How does a small protein grip a helical surface where oily leucines and aromatic rings lie among charged side chains? It has to shield the nonpolar groups from water without burying a charge that has no partner. This is the problem that flagellar FliJ protein, from an unclassified Erythrobacter, poses for an 82-residue minibinder.

Target sequence: MAMARTGRSGRLERIARLRAVDRLRAAESVATSGEQFDRLALLAERSRQLVNDYDSPEKSVTGGMLTYHLAFRGQLAALSHRTRNDAREAERRVEVARGDLAAADRRSEMVDKRLRVERRNAFAAAERKDWHGT

Starting binder: MEEEEEKEEKKKEKIEKQIEELKKEVEELKDDPNNPESAIKILRVIEKLFELMVYAPEEYWDELGKIEEAARKIIKKMAKSG

A model of the two together, with the target as the first chain:
């Protein structure tokens, strides 16, 4: 029984387990990258709101304070631009991770199909031996 | 397995130290929001805060959110007073 599983069927079972681990790791990558995208998308929206909040009337701002206000607003706008770019980059990473998962799923399925065939063939061979032994 | 737990503990210590630093900076900025140096400091606070909000474990998100809200109030006050 155990020795019969060390041949072709045993090798396929080991490969199937390796493919299952690969799929699990790919699925975890999709989840992780998705959470990062969700966080970065939220930050992009919050940074946009910071710019809008700071874009209040400047009627009471004069002289050196006006220069200071404009410089600070410029830095908030730059932050908003960076956070939007980070969110777009994270979105691309999610798409890559999803593609990796799809590939891992296909590889795992191919091995599982072959293992099912090999197990069916081994079972049929064992039944033929029982008939002859009788 | 012990190496993974030790690595995680060091990460949490670093995050907690950064959070304490941000809380201290925000408290300092509340006292003197119209100081020209306060604008440079609040931008650094916001950038560090946003970095932590991406990478910090979920257990820190409420605390980070409170720091963000305090920082936003300072920015609104700076906008109105000049």
């Amino acid at each position: 029984m155990a020795m019969a599983r060390t041949g072709r069927s045993g090798r396929l079972e080991r490969i199937a387990r390796l493919r299952a681990v690969d799929r699990l790791r790919a699925a975890e990558s999709v989840a992780t990258s998705g959470e990062q995208f969700d966080r970065l998308a939220l930050l992009a929206e919050r940074s946009r709101q910071l710019v809008n909040d700071y874009d209040s009337p400047e009627k009471s701002v004069t002289g050196g304070m006006l220069t200071y206000h404009l410089a600070f607003r410029g830095q908030l706008a730059a932050l908003s631009h960076r956070t939007r770019n980070d969110a777009r980059e994270a979105e691309r990473r999610v798409e890559v991770a999803r593609g990796d998962l799809a590939a891992a799923d296909r590889r795992s399925e191919m091995v599982d199909k072959r293992l099912r065939v090999e197990r069916r063939n081994a079972f049929a061979a064992a039944e033929r031996k029982d008939w002859h032994g009788t | 397995m012990e190496e993974e737990e030790e690595k995680e503990e060091k990460k949490k210590e670093k995050i907690e130290k950064q959070i304490e630093e941000l809380k201290k900076e925000v408290e300092e900025l509340k006292d003197d929001p119209n100081n020209p140096e306060s604008a440079i400091k609040i931008l650094r606070v916001i950038e560090k805060l946003f970095e932590l909000m991406v990478y910090a474990p979920e257990e820190y998100w409420d605390e980070l959110g409170k720091i963000e809200e305090a920082a936003r109030k300072i920015i609104k006050k700076m906008a109105k007073s000049g």

At the outset, the binder meets FliJ with its second and third helices. Each design mutates the parent sequence, meaning the best one so far, and is compared with it. All structures and binding outcomes here are computed predictions, not measurements.

## Design 1

Would Met78Tyr hurt how this binder sticks to the target?

Prediction: Yes, it is expected to hurt. Binder Met78, in helix 3, only grazes target Tyr54. A ring offers more surface for packing, but this variant has no reliably modelled binding position, so the contacts do not explain the loss. The parent sequence stays.

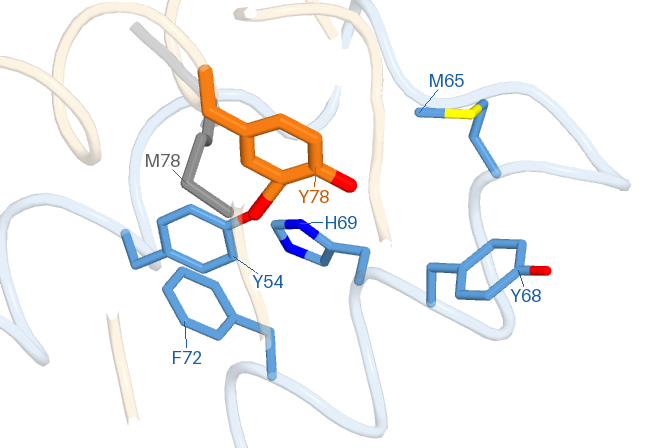
Met78Tyr near target Tyr54, His69 and Phe72, with the old side chain gray, the new one orange and target residues blue. These views use one predicted model apiece and draw its polar contacts as dashes; the discussion ignores those that don't recur across predictions.

## Design 2

How would you characterise the impact of Met53Gly+Glu68Ser+Gly82Leu on the bound state?

Prediction: The modelled bound state is destabilised. In the parent sequence, Met53 in helix 2 rests on target Leu43, Glu68 in helix 3 forms a salt bridge with target Arg46, and the terminal Gly82 hardly reaches the target. Shortening two contacting side chains plausibly costs packing, but the new arrangement is uncertain and no single mutation can be blamed. None is kept.

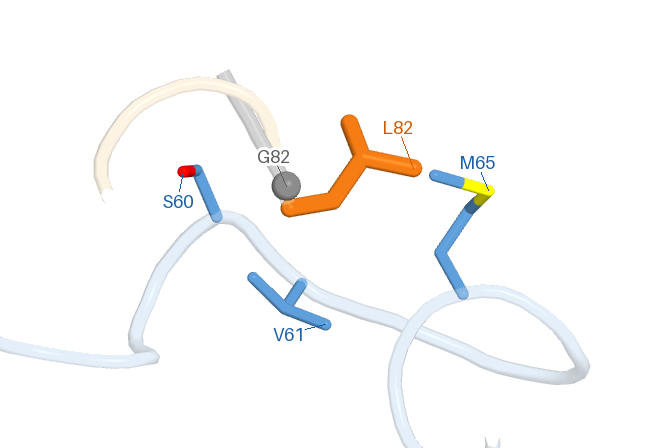
Gly82Leu, overlaid on the parent's pose, near target Ser60, Val61 and Met65.

## Design 3

Is the binder worse after Glu47Leu+Ile75Val+Ala79Lys than the parent sequence is?

Prediction: Yes, it is predicted to bind worse, and is set aside. Binder Glu47, in helix 2, touches target Leu79 and pairs with Arg82, while binder Ile75 and Ala79, in helix 3, lie against target Tyr54. Leucine cannot replace the charge pair, which may contribute, although the variant's own contacts are unresolved.

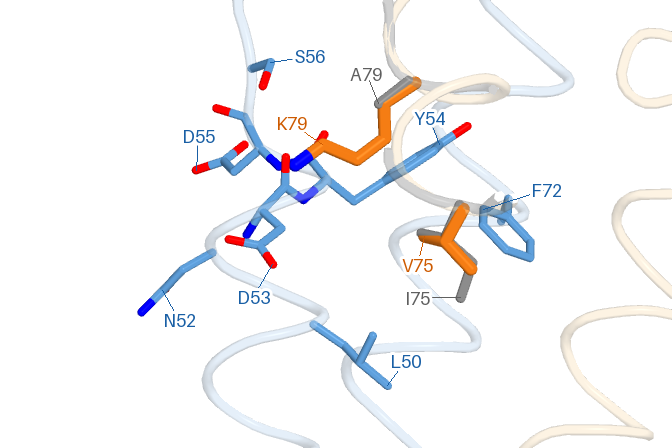
Ala79Lys+Ile75Val, overlaid on the parent's pose, near target Leu50, Asp53 and Tyr54.

## Design 4

If we swap in Phe50Tyr+Glu68Gln+Ile75Leu, does the binder hold onto the target any differently?

Prediction: Yes, its computed hold weakens, so the parent sequence stands. Binder Phe50, in helix 2, nestles among target Leu43, Ser47, Leu50, Leu79 and Thr83. A hydroxyl may be costly to bury in this largely oily patch. However, the other mutations remove a charge and reshape a side chain beside target Tyr54, and no dependable structure emerges.

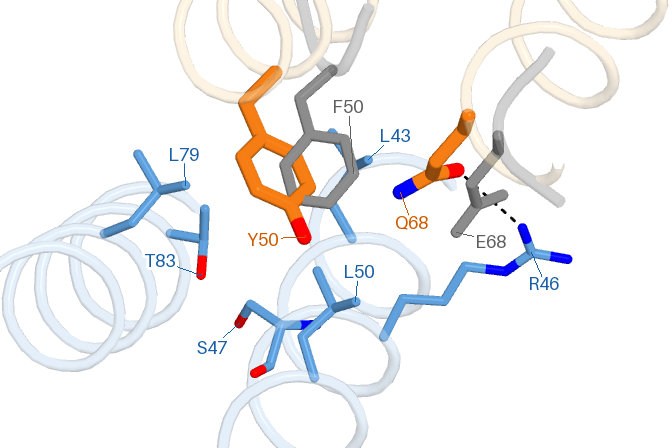
Phe50Tyr+Glu68Gln with target Leu43, Arg46, Leu50 and Leu79.

## Design 5

Is Ile42Tyr+Phe50Leu a gain, a loss or neutral for binding?

Prediction: A computed loss, and the pair is dropped. Binder Ile42, in helix 2, leans on target Phe72. Tyrosine might crowd that contact, while leucine might underfill the space occupied by binder Phe50. Both ideas are inferences, since the variant cannot be placed with confidence.

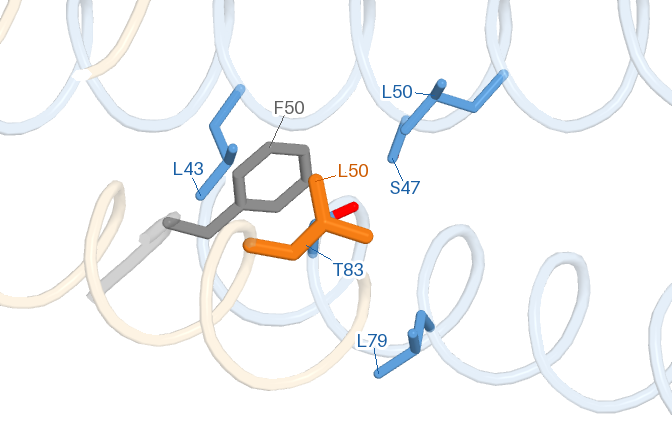
Phe50Leu among target Leu43, Ser47, Leu50, Leu79 and Thr83.

## Design 6

Assuming Glu47Arg+Phe50Leu+Lys76Trp were built, would it beat the parent sequence at binding?

Prediction: Probably not; it is expected to fall short, and is not kept. The mutations put a positive charge opposite target Arg82, shrink binder Phe50, and replace the helix 3 lysine touching target Asp53 with a bulky ring. Any of these could hurt, and the new geometry is unclear.

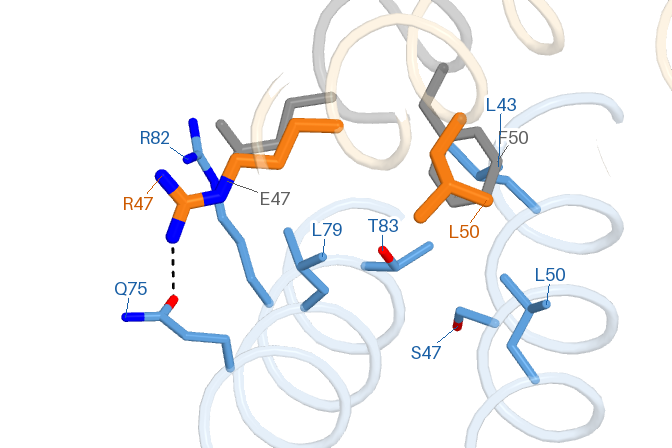
Phe50Leu+Glu47Arg with target Leu43, Leu50, Leu79 and Arg82.

## Design 7

Would Glu63Leu hurt how the binder sticks to FliJ?

Prediction: No, it is actually predicted to help. Binder position 63, in helix 3, makes no lasting target contact as either glutamate or leucine, so contacts do not explain the gain. Leucine favors helices and might steady the binder itself. Glu63Leu enters the parent sequence.

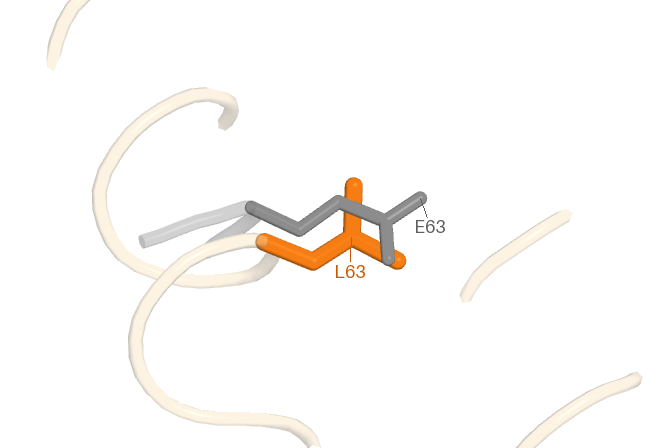
Glu63Leu, with no target residue near enough to draw.

## Design 8

What does Ser38Asp+Glu47Gln+Ile75Leu do to the bound state?

Prediction: The modelled complex is destabilised, and these mutations are discarded. In the parent sequence, Ser38 in helix 2 has no regular target partner, Glu47 pairs with target Arg82, and Ile75 meets target Leu50 and Tyr54. Neutralising the glutamate or moving the isoleucine's branch could be responsible, but the variant's placement is too uncertain to tell.

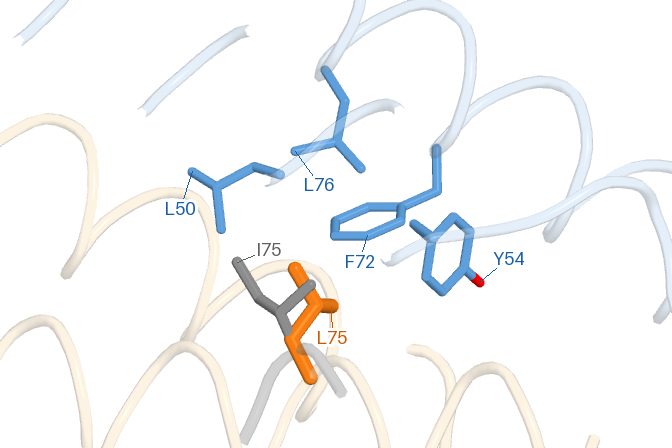
Ile75Leu beside target Leu50, Tyr54, Phe72 and Leu76.

## Design 9

Does Met53Gly make this a worse binder than the parent sequence?

Prediction: Yes, it is predicted to bind far worse. Binder Met53 lies against target Leu43 and hydrogen-bonds through its backbone to target Arg39; with glycine, no convincing complex appears. Glycine probably both removes nonpolar packing and loosens helix 2. This lone mutation suggests that it also contributes to the loss in design 2. Methionine stays.

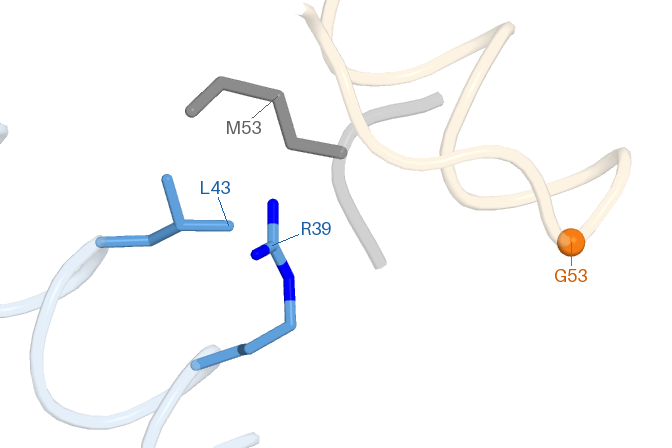
Met53Gly, overlaid on the parent's pose, beside target Arg39 and Leu43.

## Design 10

With Glu68Phe+Met78Tyr swapped in, does the binder hold on any differently?

Prediction: Yes, it is expected to hold on far better, and both mutations join the parent sequence. Binder Phe68 gives up the salt bridge but still lies along target Arg46 and now reaches Leu50. Binder Tyr78 turns a glancing contact into packing with target Tyr54, His69 and Phe72. Elsewhere, binder Pro36 and Arg72 gain contacts while Ile42 and Val54 lose some.

Covering more nonpolar surface seems to outweigh the lost charge pair. Since Met78Tyr alone fares worse in design 1, either Phe68 drives the gain or the tyrosine helps only in this altered setting.

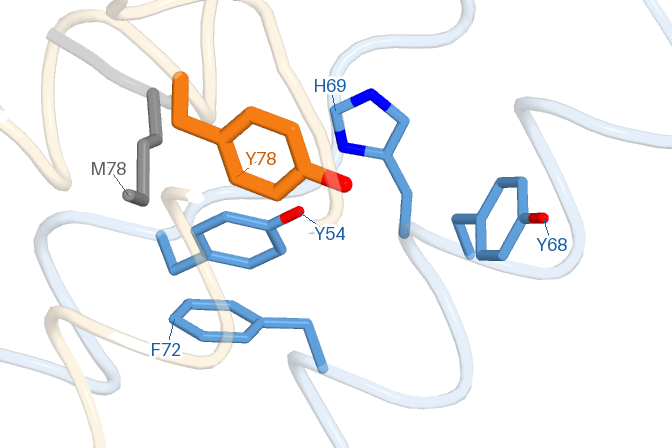
Met78Tyr among target Tyr54, Tyr68, His69 and Phe72.

## Design 11

Which label fits Lys73Glu+Ala79Arg with respect to binding: gain, loss or neutral?

Prediction: Neutral, as modelled, so the parent sequence is unchanged. Binder position 73, in helix 3, has no consistent target contact either way. Arg79 keeps alanine's contact with target Tyr54, adding hydrogen bonds to the target backbone at Asp53 and Ser56 and a salt bridge with Glu58. These bonds may only repay the cost of displacing water, or Lys73Glu may offset them.

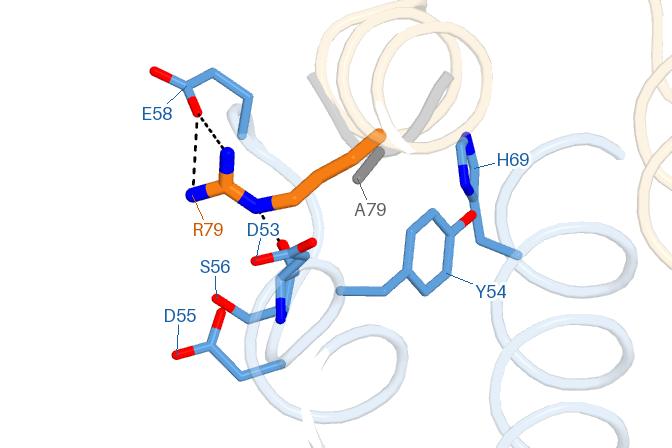
Ala79Arg near target Asp53, Tyr54, Ser56 and Glu58.

## Design 12

If Trp61Asp+Ala79Arg+Gly82Met were built, would it outdo the parent sequence?

Prediction: Most likely, yes; computed binding improves, and all three mutations are carried forward. Where glycine only brushes the target, binder Met82 settles against target Tyr54, Val61, Met65, Tyr68 and His69, and its backbone hydrogen-bonds to that of Thr62. Binder Arg79 bonds to the target backbone at Tyr54, Ser56 and Lys59. In helix 3, Asp61 loses tryptophan's contact with target Arg39.

A flexible, nonpolar methionine suits this irregular patch, and the binder's end looks better anchored, though no mutation can be credited separately.

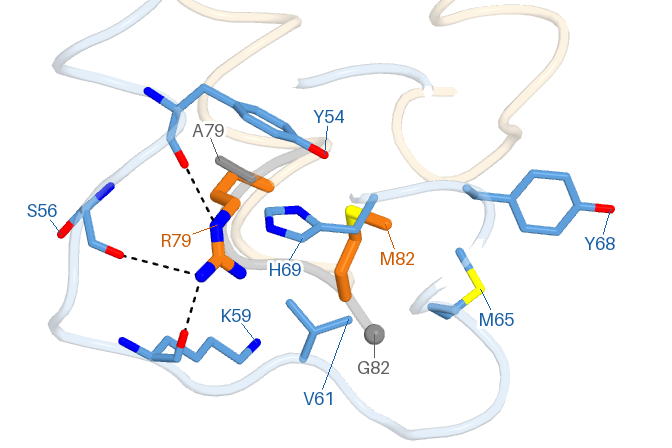
Gly82Met+Ala79Arg with target Tyr54, Ser56, Lys59, Val61 and Met65.

## Design 13

Would Gly65Glu+Ile75Val hurt the binder's grip?

Prediction: No, it is expected to have no real effect, and is not adopted. Binder Glu65, in helix 3, forms a salt bridge with target Arg46, which glycine scarcely reaches. The shorter Val75 keeps target Tyr54 and Phe72 but loses Leu50. The changes may cancel, or each may matter little.

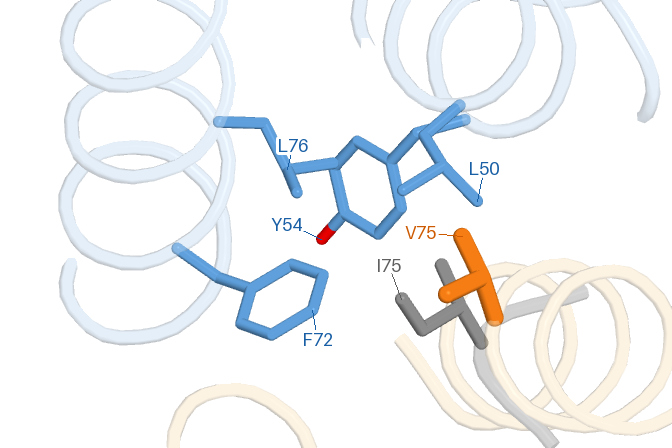
Ile75Val beside target Leu50, Tyr54, Phe72 and Leu76.

## Design 14

How does Ile46Phe+Phe68Tyr affect the bound state?

Prediction: The modelled bound state is greatly destabilised, so the parent sequence remains. Binder position 46, in helix 2, touches target Leu50 before and after. Binder Tyr68 retains the ring's packing and adds hydrogen bonds to target Gln49 and the Arg46 backbone, while binder Met82 loses its bond to target Thr62. These contacts hardly explain so large a loss; crowding around target Leu50 is one possibility.

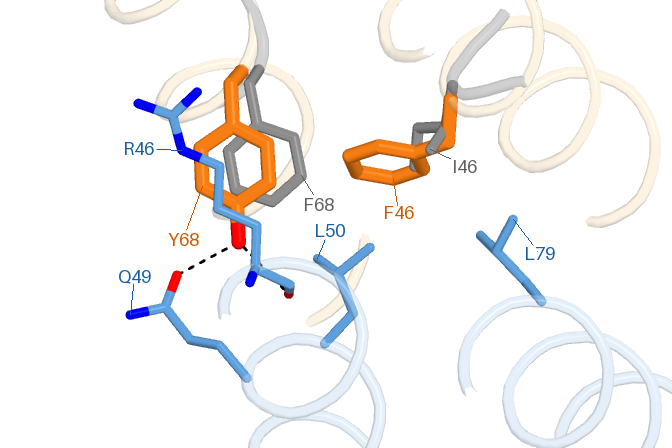
Phe68Tyr+Ile46Phe with target Arg46, Gln49, Leu50 and Leu79.

## Design 15

Is Tyr78Arg+Arg79Ala a worse binder than the parent sequence?

Prediction: Yes, its predicted binding is weaker, and it is set aside. Binder Arg78 trades tyrosine's packing with target Tyr54 and Phe72 for contact and a hydrogen bond with target Tyr68. Binder Ala79 still touches Tyr54 but cannot make arginine's hydrogen bonds, and Met82 loses target Val61 and its bond to Thr62. Together, the mutations appear to loosen the binder's end.

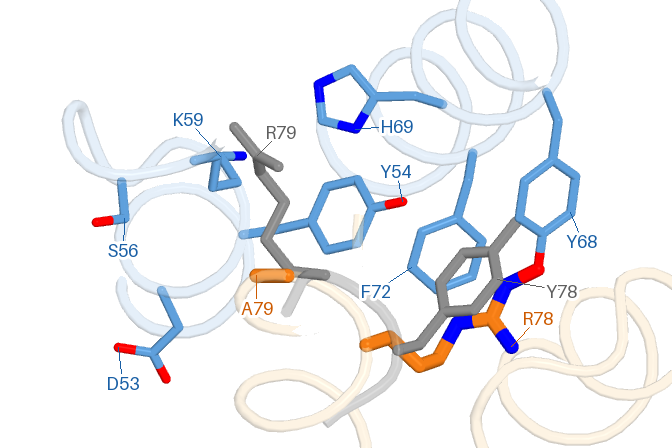
Arg79Ala+Tyr78Arg near target Tyr54, Ser56, Lys59, Tyr68 and Phe72.

## Design 16

If we swap in Tyr55Phe, does the binder's hold change?

Prediction: Not really; the computed hold is about the same. Binder Tyr55, in helix 2, only skims target Arg39, and phenylalanine makes no persistent contact. The hydroxyl appears to matter little here, and the parent sequence keeps tyrosine.

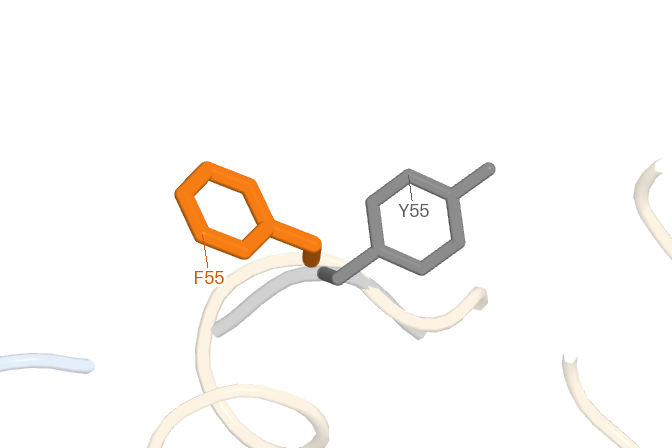
Tyr55Phe, with no target residue near enough to draw.

## What FliJ asks of a binder

The best overall is design 12, which carries Trp61Asp+Glu63Leu+Glu68Phe+Met78Tyr+Ala79Arg+Gly82Met and is predicted to bind far better than the start, with a confidently modelled interface.

Final binder: MEEEEEKEEKKKEKIEKQIEELKKEVEELKDDPNNPESAIKILRVIEKLFELMVYAPEEYDDLLGKIFEAARKIIKKYRKSM

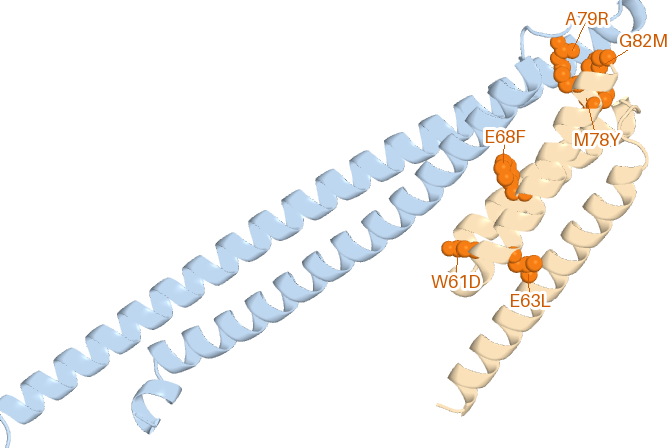
The whole final complex, with the target pale blue, the binder pale orange and side chains that differ from the start as orange spheres.

The predictions favor a long nonpolar face with polar bonds at its edges. On binder helix 2, that means Ile46, Phe50 and Met53 covering the target's leucines, Leu43 against target Phe72, and an acidic Glu47 opposite target Arg82. The evidence is most direct for Met53, which is mutated on its own.

On helix 3 and the tail, they favor phenylalanine at 68 across target Arg46 and Leu50, a branched nonpolar residue at 75, and Tyr78, Arg79 and Met82 gathered around target Tyr54, with binder Arg72 pairing with target Asp53. The gains at these contacts come in combinations, whereas Leu63 helps alone without steady contact.

The predictions argue against glycine at binder position 53 and against Ile46Phe+Phe68Tyr or Tyr78Arg+Arg79Ala. Replacing Glu47 or Phe50 also looks risky, although neither is tested alone. Extra hydrogen bonds and salt bridges do not guarantee better predicted binding, and appear most useful alongside well-fitted nonpolar packing.